Researcher: How does an antibody grip a helical surface where exposed aromatic and aliphatic side chains lie among glutamates and lysines? It has to cover the greasy parts without stranding the charges. The target is the probable Fe(2+)-trafficking protein from Pseudomonadota.

Target sequence: MTHTVHCQKLDKEAEGLNKPPYPGELGQRIYDTISQEAWALWLGQQTMFINEYRLSLIDAQAREFLQNEMKKFLWGDEQG

Starting Fv: VH: QVQLQESGPGLVKPSQTLSLTCSFSGFSLSAYFLGLGWIRQPSGKGLEWLAYINSRNITRYNPSLKSRLTISKDTSKNQVSLKITSVTAADTAVYFCARLEHLAFDYWGQGTLVTVSS VL: DIQMTQSTSSLSASVGDRVTITCRASQRIDLYLAWYQQKPGKAVKLLIYYASSLQSGVPSRFSGSGSGTDYTLTISSLQQEDFATYFCQQHYESNSTFGQGTKLEIK

Folding the sequences together gives this model.
Amino acid sequence: MTHTVHCQKLDKEAEGLNKPPYPGELGQRIYDTISQEAWALWLGQQTMFINEYRLSLIDAQAREFLQNEMKKFLWGDEQG
Amino acid sequence: QVQLQESGPGLVKPSQTLSLTCSFSGFSLSAYFLGLGWIRQPSGKGLEWLAYINSRNITRYNPSLKSRLTISKDTSKNQVSLKITSVTAADTAVYFCARLEHLAFDYWGQGTLVTVSS
Amino acid sequence: DIQMTQSTSSLSASVGDRVTITCRASQRIDLYLAWYQQKPGKAVKLLIYYASSLQSGVPSRFSGSGSGTDYTLTISSLQQEDFATYFCQQHYESNSTFGQGTKLEIK
Repeated sequence: MTHTVHCQKLDKEAEGLNKPPYPGELGQRIYDTISQEAWALWLGQQTMFINEYRLSLIDAQAREFLQNEMKKFLWGDEQG
Repeated sequence: QVQLQESGPGLVKPSQTLSLTCSFSGFSLSAYFLGLGWIRQPSGKGLEWLAYINSRNITRYNPSLKSRLTISKDTSKNQVSLKITSVTAADTAVYFCARLEHLAFDYWGQGTLVTVSS
Repeated sequence: DIQMTQSTSSLSASVGDRVTITCRASQRIDLYLAWYQQKPGKAVKLLIYYASSLQSGVPSRFSGSGSGTDYTLTISSLQQEDFATYFCQQHYESNSTFGQGTKLEIK
């Protein structure tokens, strides 16, 4: 049984992740605010971006792009 | 700062090829994870996506029209072009170009009217 | 094709009202849904992407919600400049499709 979060993406109480998906503040923020359901939808979107843009994950620019899109997917344009 | 402007012939005769050009500024399609697409709107009707091309030269076409469509880009001129072959009255519409980001269209041009008439 | 249905073609409201516009997809689209505003003589404006992510520069009175096949655009307190036609769009597949539009008019 995982913990329950108020999922900020879906705006509802839902089952959270078993553990932070990344180390540090970003991973903790996801763990605290994002449900399993929303995370799974992001992973599907990530796959679409990898295929649509033919990304290589050894490329730092590709990893930066995906992290920025993840934040926009989960929380939107917070600072503009 | 991001600007897109459509240009086209205004009037095209049936069976001819319609050629449209989108000139853009304030961003580049040669780098980063962007694209540019074409959407049209017949008078009093909804929006119909036609095609897009992205920064990695992947092209996608509306499958109901794809045999008639060709999209291309010229990054040295900051232009994307769309050709539609064998036009009919059903192709009369306002044609928009728009920037693809987040798999949505975040900036649009003002549109250019194309009328197909004999 | 994934059909996008906006069941209400026209909606009347007054300044200050809370307005809800709905969009239904013919199959699950997993939050790949955008909302647009169109006014005569103006460029189309993106409001919401990824179902609920607010586009930069869009007022916070606009919000999006939904999942699966059913999606909603909400304007929490309608302003004079919000009278326009609103379209939803799915991009779950590369063959992107739009709803027919909902025209929001002054009551």

Modeller: All structures and binding outcomes here are computed predictions, not measurements. Numbering is sequential along each chain; binder residues carry VH or VL, and the rest are the target's. Each round builds on the incumbent, the best design so far.

Researcher: What does VH Phe33 to Leu do in CDR-H1?

Modeller: Computed binding holds level, so the starting design stays. Leucine keeps the ring's contacts with Tyr53, Leu55 and Phe65, although a backbone hydrogen bond to Tyr53 goes. A smaller hydrophobe seems adequate here.

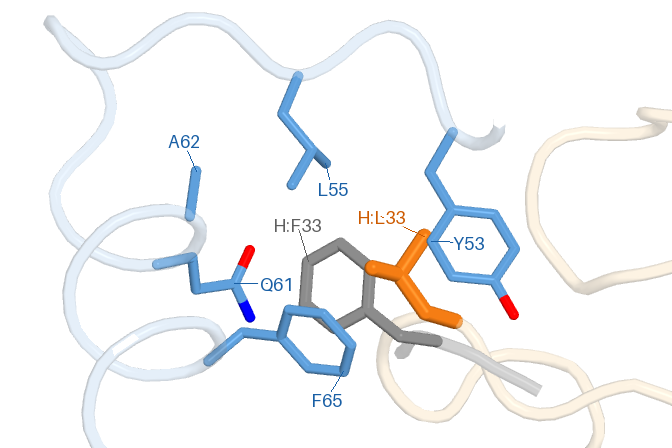
VH Phe33 to Leu near Tyr53, Leu55 and Phe65, with the old side chain gray, the new one orange and target residues blue. These views use one predicted model apiece and draw its polar contacts as dashes; the discussion ignores those that don't recur across predictions.

Researcher: And VL Tyr50 to Leu, in CDR-L2?

Modeller: Predicted affinity falls sharply. Tyrosine lies against Gln45, Phe49, Lys72 and Phe73 and hydrogen bonds to Glu69, while its backbone bonds to Lys9. The variant cannot be placed reliably, but leucine plausibly lacks the reach and polar tip this mixed patch suits.

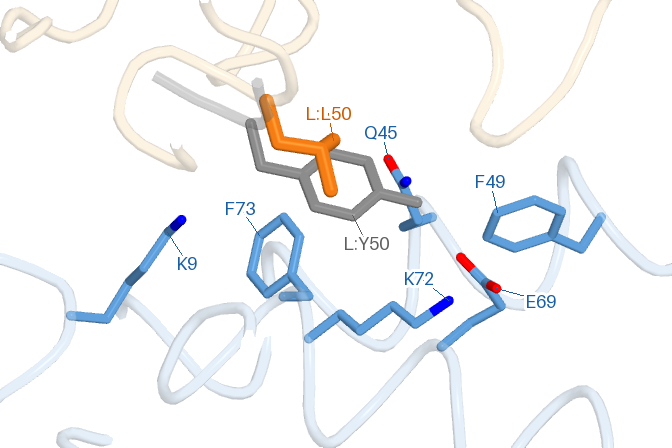
VL Tyr50 to Leu beside Phe49, Glu69, Lys72 and Phe73.

Researcher: What about VH Asn54 to Asp, VH Leu103 to Ile and VL Ser52 to Arg together?

Modeller: They score about even with the incumbent and are not kept. The binder sits differently: CDR-H2 loses the asparagine's bond to Glu52, CDR-L2 loses the serine's bonds to Lys9, and VH 103 in CDR-H3 leaves Met48 and Phe49 to graze Leu57 and Arg63. That shift obscures each substitution's effect.

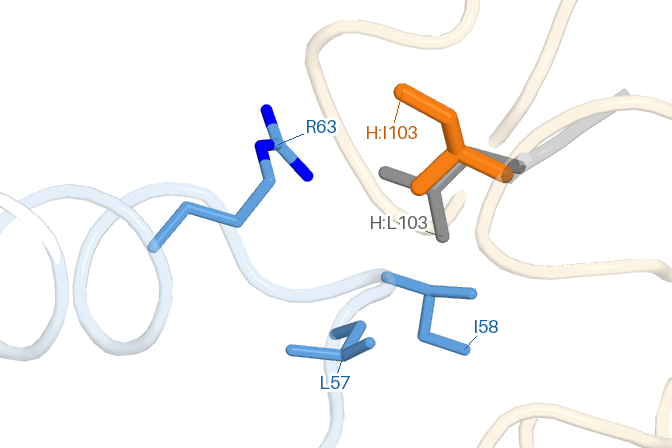
VH Leu103 to Ile near Leu57 and Arg63, with the old binder laid onto the new pose.

Researcher: Suppose VH Asn54 goes to Ile alone?

Modeller: That is expected to be a weaker binder. Isoleucine touches Glu52 and Tyr53 but cannot replace the amide's hydrogen bond to the Glu52 backbone, and VH Arg56 loses its hold on Tyr53. Those missing bonds may explain the drop.

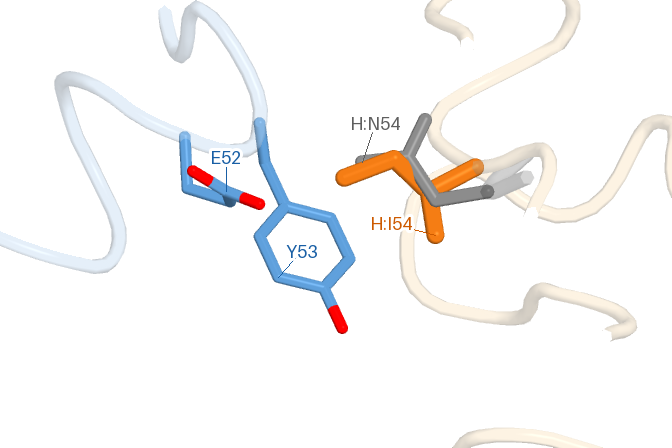
VH Asn54 to Ile beside Glu52 and Tyr53.

Researcher: And its neighbour, VH Ser55 to Ile?

Modeller: Computed binding goes down steeply. Serine only brushes Tyr53, and the variant has no dependable placement, so the contacts don't explain this.

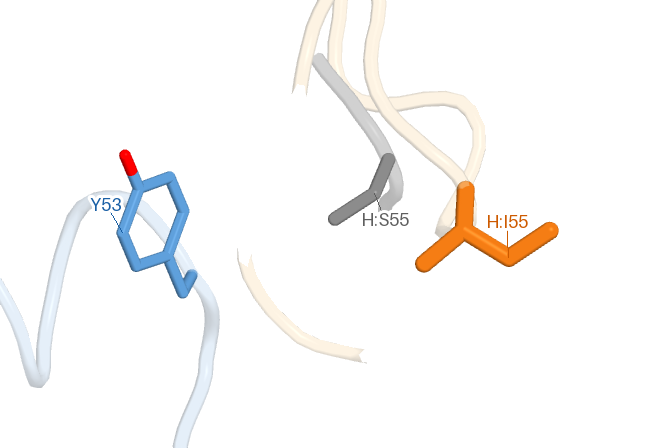
VH Ser55 to Ile near Tyr53.

Researcher: How does VH Leu103 to Phe fare?

Modeller: It scores far above the incumbent and replaces it. Leucine meets Met48 and Phe49; phenylalanine keeps both and also reaches Gln45, Glu52 and Tyr53. The broad ring probably covers more of this helix face, shielding it from water.

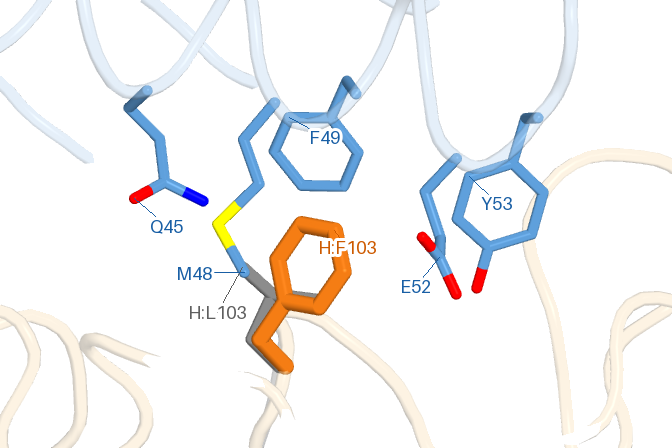
VH Leu103 to Phe among Gln45, Met48, Phe49, Glu52 and Tyr53.

Researcher: What comes of VH Phe33 to Thr, VH Ile58 to Val and VL Ser53 to Asn?

Modeller: Predicted affinity falls a long way. Valine in CDR-H2 still meets Arg54, and asparagine in CDR-L2 preserves the bonds to Lys9 and Lys72. Threonine retains Phe65 and gains a backbone bond to Tyr53, but stops packing against Tyr53 and Leu55. Lost hydrophobic cover could be responsible, though no substitution is isolated.

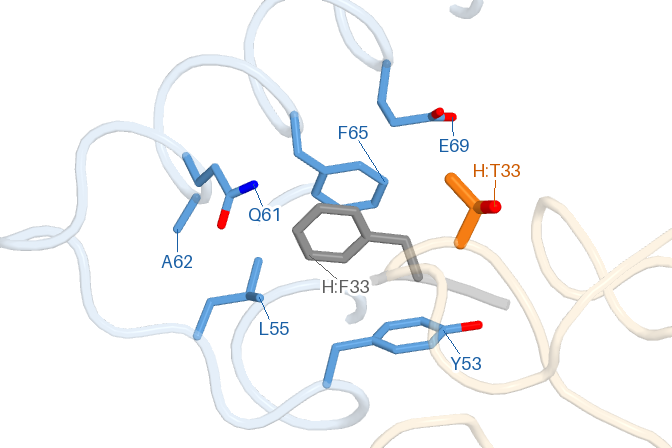
VH Phe33 to Thr near Tyr53, Leu55 and Phe65.

Researcher: What about VL Tyr50 to Lys?

Modeller: It scores far below the incumbent, with no trustworthy pose. Lysine could in principle pair with Glu69, but offers no ring to lay against Lys72 and Phe73. Taken with leucine, this suggests that neither charge nor greasiness alone replaces tyrosine.

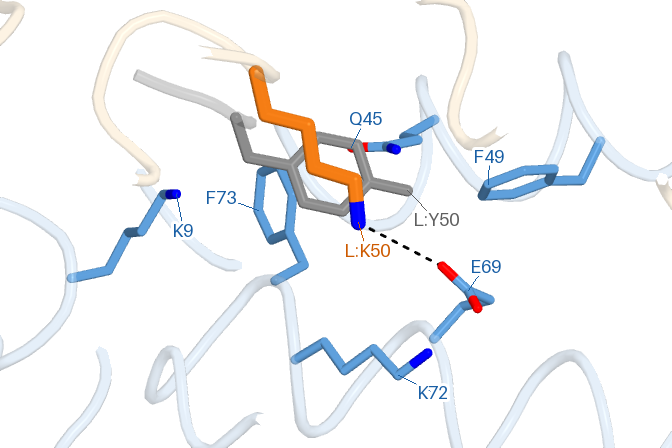
VL Tyr50 to Lys beside Glu69, Lys72 and Phe73.

Researcher: And VL Tyr32 to Leu, in CDR-L1?

Modeller: Computed binding goes up, and the substitution is carried forward. Leucine gives up a hydrogen bond to the Gln45 backbone but still rests on Gln45 and Met48, while VL Tyr50 gains contact with Phe49. Perhaps the smaller side chain lets the neighbouring loop settle better.

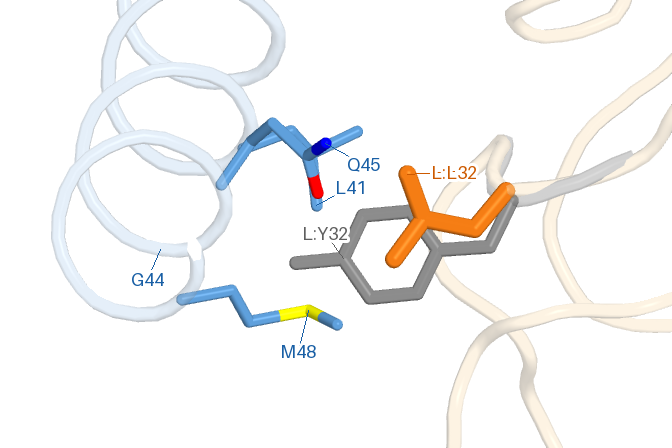
VL Tyr32 to Leu near Leu41, Gln45 and Met48.

Researcher: What happens with VH Phe33 to Val?

Modeller: Predicted affinity is essentially unchanged, so phenylalanine stays. In this incumbent the ring touches Leu55 and Phe65; valine touches Phe49, Tyr53 and Phe65. One set of hydrophobic contacts apparently stands in for another.

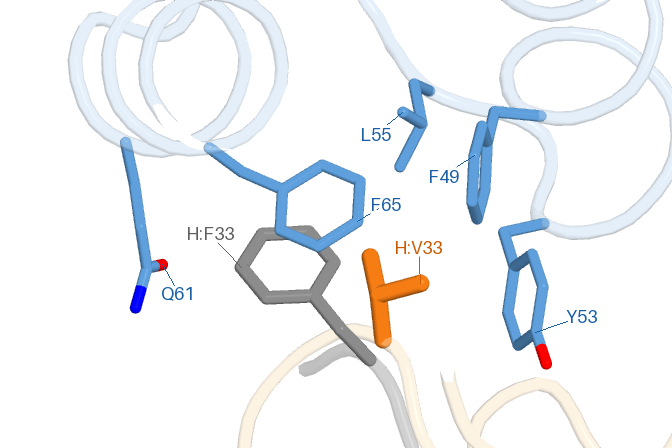
VH Phe33 to Val among Phe49, Tyr53, Leu55 and Phe65.

Researcher: And VH Ile58 to Val by itself?

Modeller: It scores level and is not adopted. Isoleucine leans on Arg54, whereas valine only skims Arg54 and Glu52, so that packing seems to contribute little.

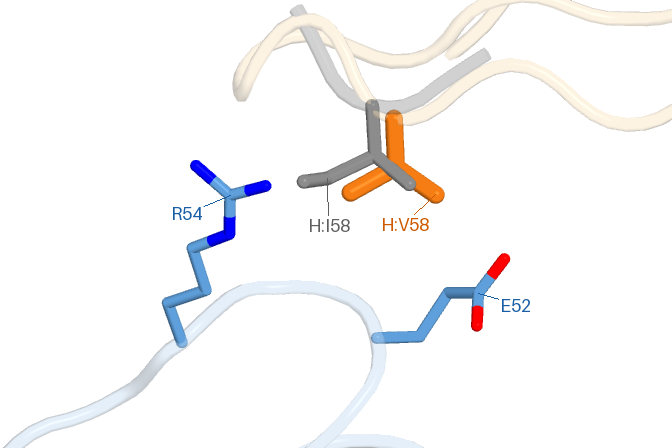
VH Ile58 to Val beside Glu52 and Arg54.

Researcher: How about VH Ile58 to Tyr, VH Phe103 to Ser and VL Ser53 to Thr?

Modeller: Predicted affinity rises, and all three enter the incumbent. Tyrosine lies against Glu52 instead of Arg54. Serine trades the ring's broad packing for a hydrogen bond to Gln45. Threonine keeps the bond to the Lys72 backbone, loses Lys9 and touches Gly76. Meanwhile Glu52 exchanges its salt bridge with VH Arg60 for a hydrogen bond from VL Ser94. The new contacts may outweigh the lost ring, but the credit belongs to the set.

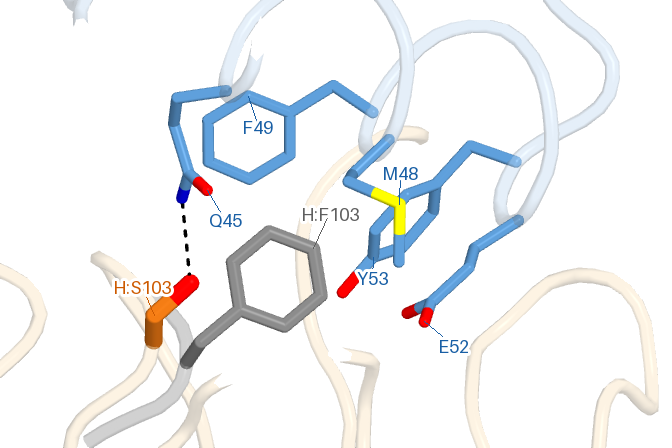
VH Phe103 to Ser near Gln45, Met48, Phe49 and Glu52.

Researcher: What of VH Leu34 to Asn, VH Arg56 to Tyr and VL Tyr49 to Gln?

Modeller: This is expected to be a much weaker binder. The CDR-H1 leucine and framework tyrosine hardly reach the target, whereas the CDR-H2 arginine hydrogen bonds to Tyr53 and Arg54. Replacing it may matter, but with three changes and no reliable pose, the cause stays open.

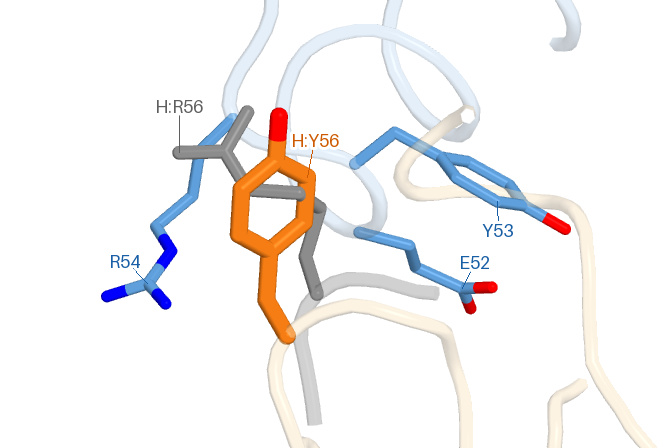
VH Arg56 to Tyr near Glu52, Tyr53 and Arg54, with the variant laid onto the earlier design's pose.

Researcher: And VH Leu34 to Ile?

Modeller: Computed binding barely moves, and leucine remains. Both isomers only graze Tyr53, consistent with a conservative swap at the edge of the interface.

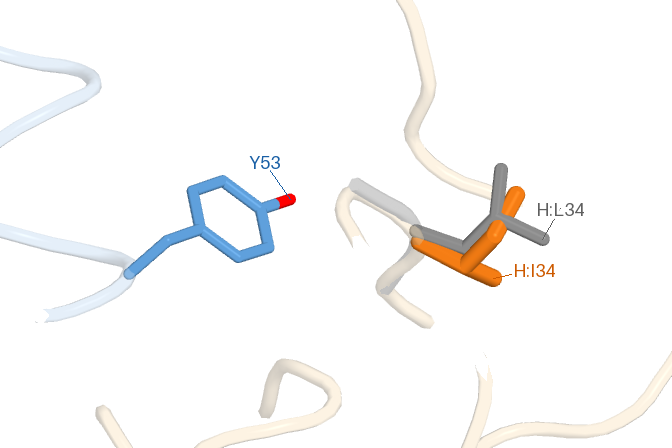
VH Leu34 to Ile near Tyr53.

Researcher: What about VH Leu34 to Phe, VH Ser103 to Ile and VL Asp30 to Trp?

Modeller: The combination scores far below the incumbent. Phenylalanine still just brushes Tyr53, and tryptophan in CDR-L1 meets Leu41 as aspartate does. Isoleucine swaps the Gln45 hydrogen bond for contact with Phe49. The bonds from VH Arg56 to Arg54 and VL Ser94 to Glu52 also vanish, so a disrupted polar network is a possible cause.

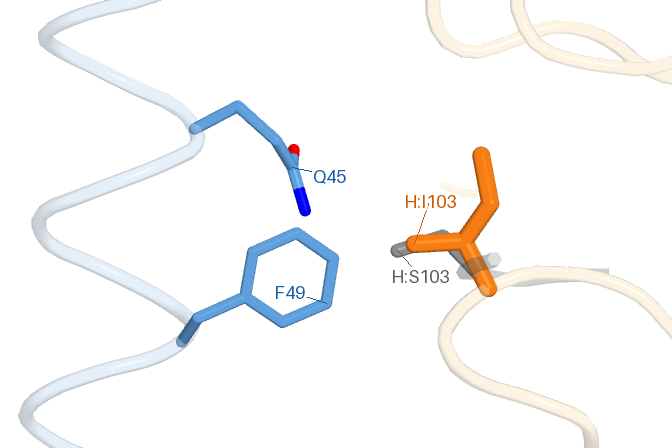
VH Ser103 to Ile beside Gln45 and Phe49.

Researcher: Which design comes out best overall?

Modeller: The one carrying VH Tyr58, VH Ser103, VL Leu32 and VL Thr53. Its predicted affinity is far above the starting design's, and its interface is confidently modelled.

Final Fv: VH: QVQLQESGPGLVKPSQTLSLTCSFSGFSLSAYFLGLGWIRQPSGKGLEWLAYINSRNYTRYNPSLKSRLTISKDTSKNQVSLKITSVTAADTAVYFCARLEHSAFDYWGQGTLVTVSS VL: DIQMTQSTSSLSASVGDRVTITCRASQRIDLLLAWYQQKPGKAVKLLIYYASTLQSGVPSRFSGSGSGTDYTLTISSLQQEDFATYFCQQHYESNSTFGQGTKLEIK

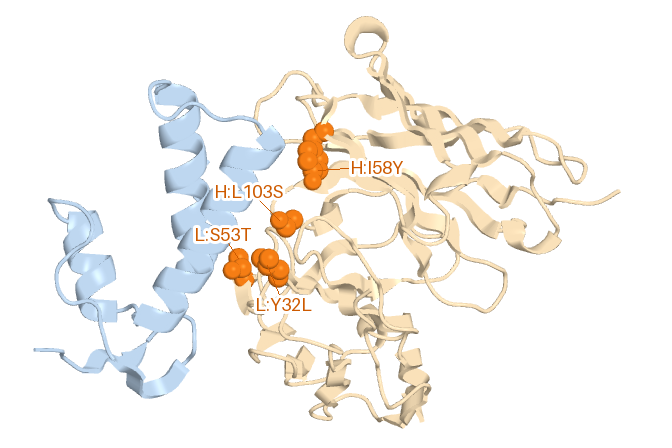
The whole final complex, with the target pale blue, the binder pale orange and side chains that differ from the start as orange spheres.

Researcher: So what does this target want from a binder?

Modeller: The predictions favor tyrosine at VL 50, bonding to Glu69 while covering Lys72 and Phe73. Nearby, VL Leu31 covers Leu10 and Leu41, and VH His102 also bonds to Glu69, though neither is varied. Leucine is preferred to tyrosine at VL 32, and VH 33 accepts Phe, Leu or Val against Phe65. CDR-H2 appears to suit hydrogen bond donors, VH Asn54 and VH Arg56, facing the backbone of Glu52 and Tyr53. VH 103 can take a broad phenylalanine, or a serine bonding to Gln45 when accompanied by VH Tyr58 and VL Thr53.

The predictions disfavor leucine or lysine at VL 50 and isoleucine at VH 54 or VH 55. On this mixed surface, they reward hydrophobic bulk only in particular places.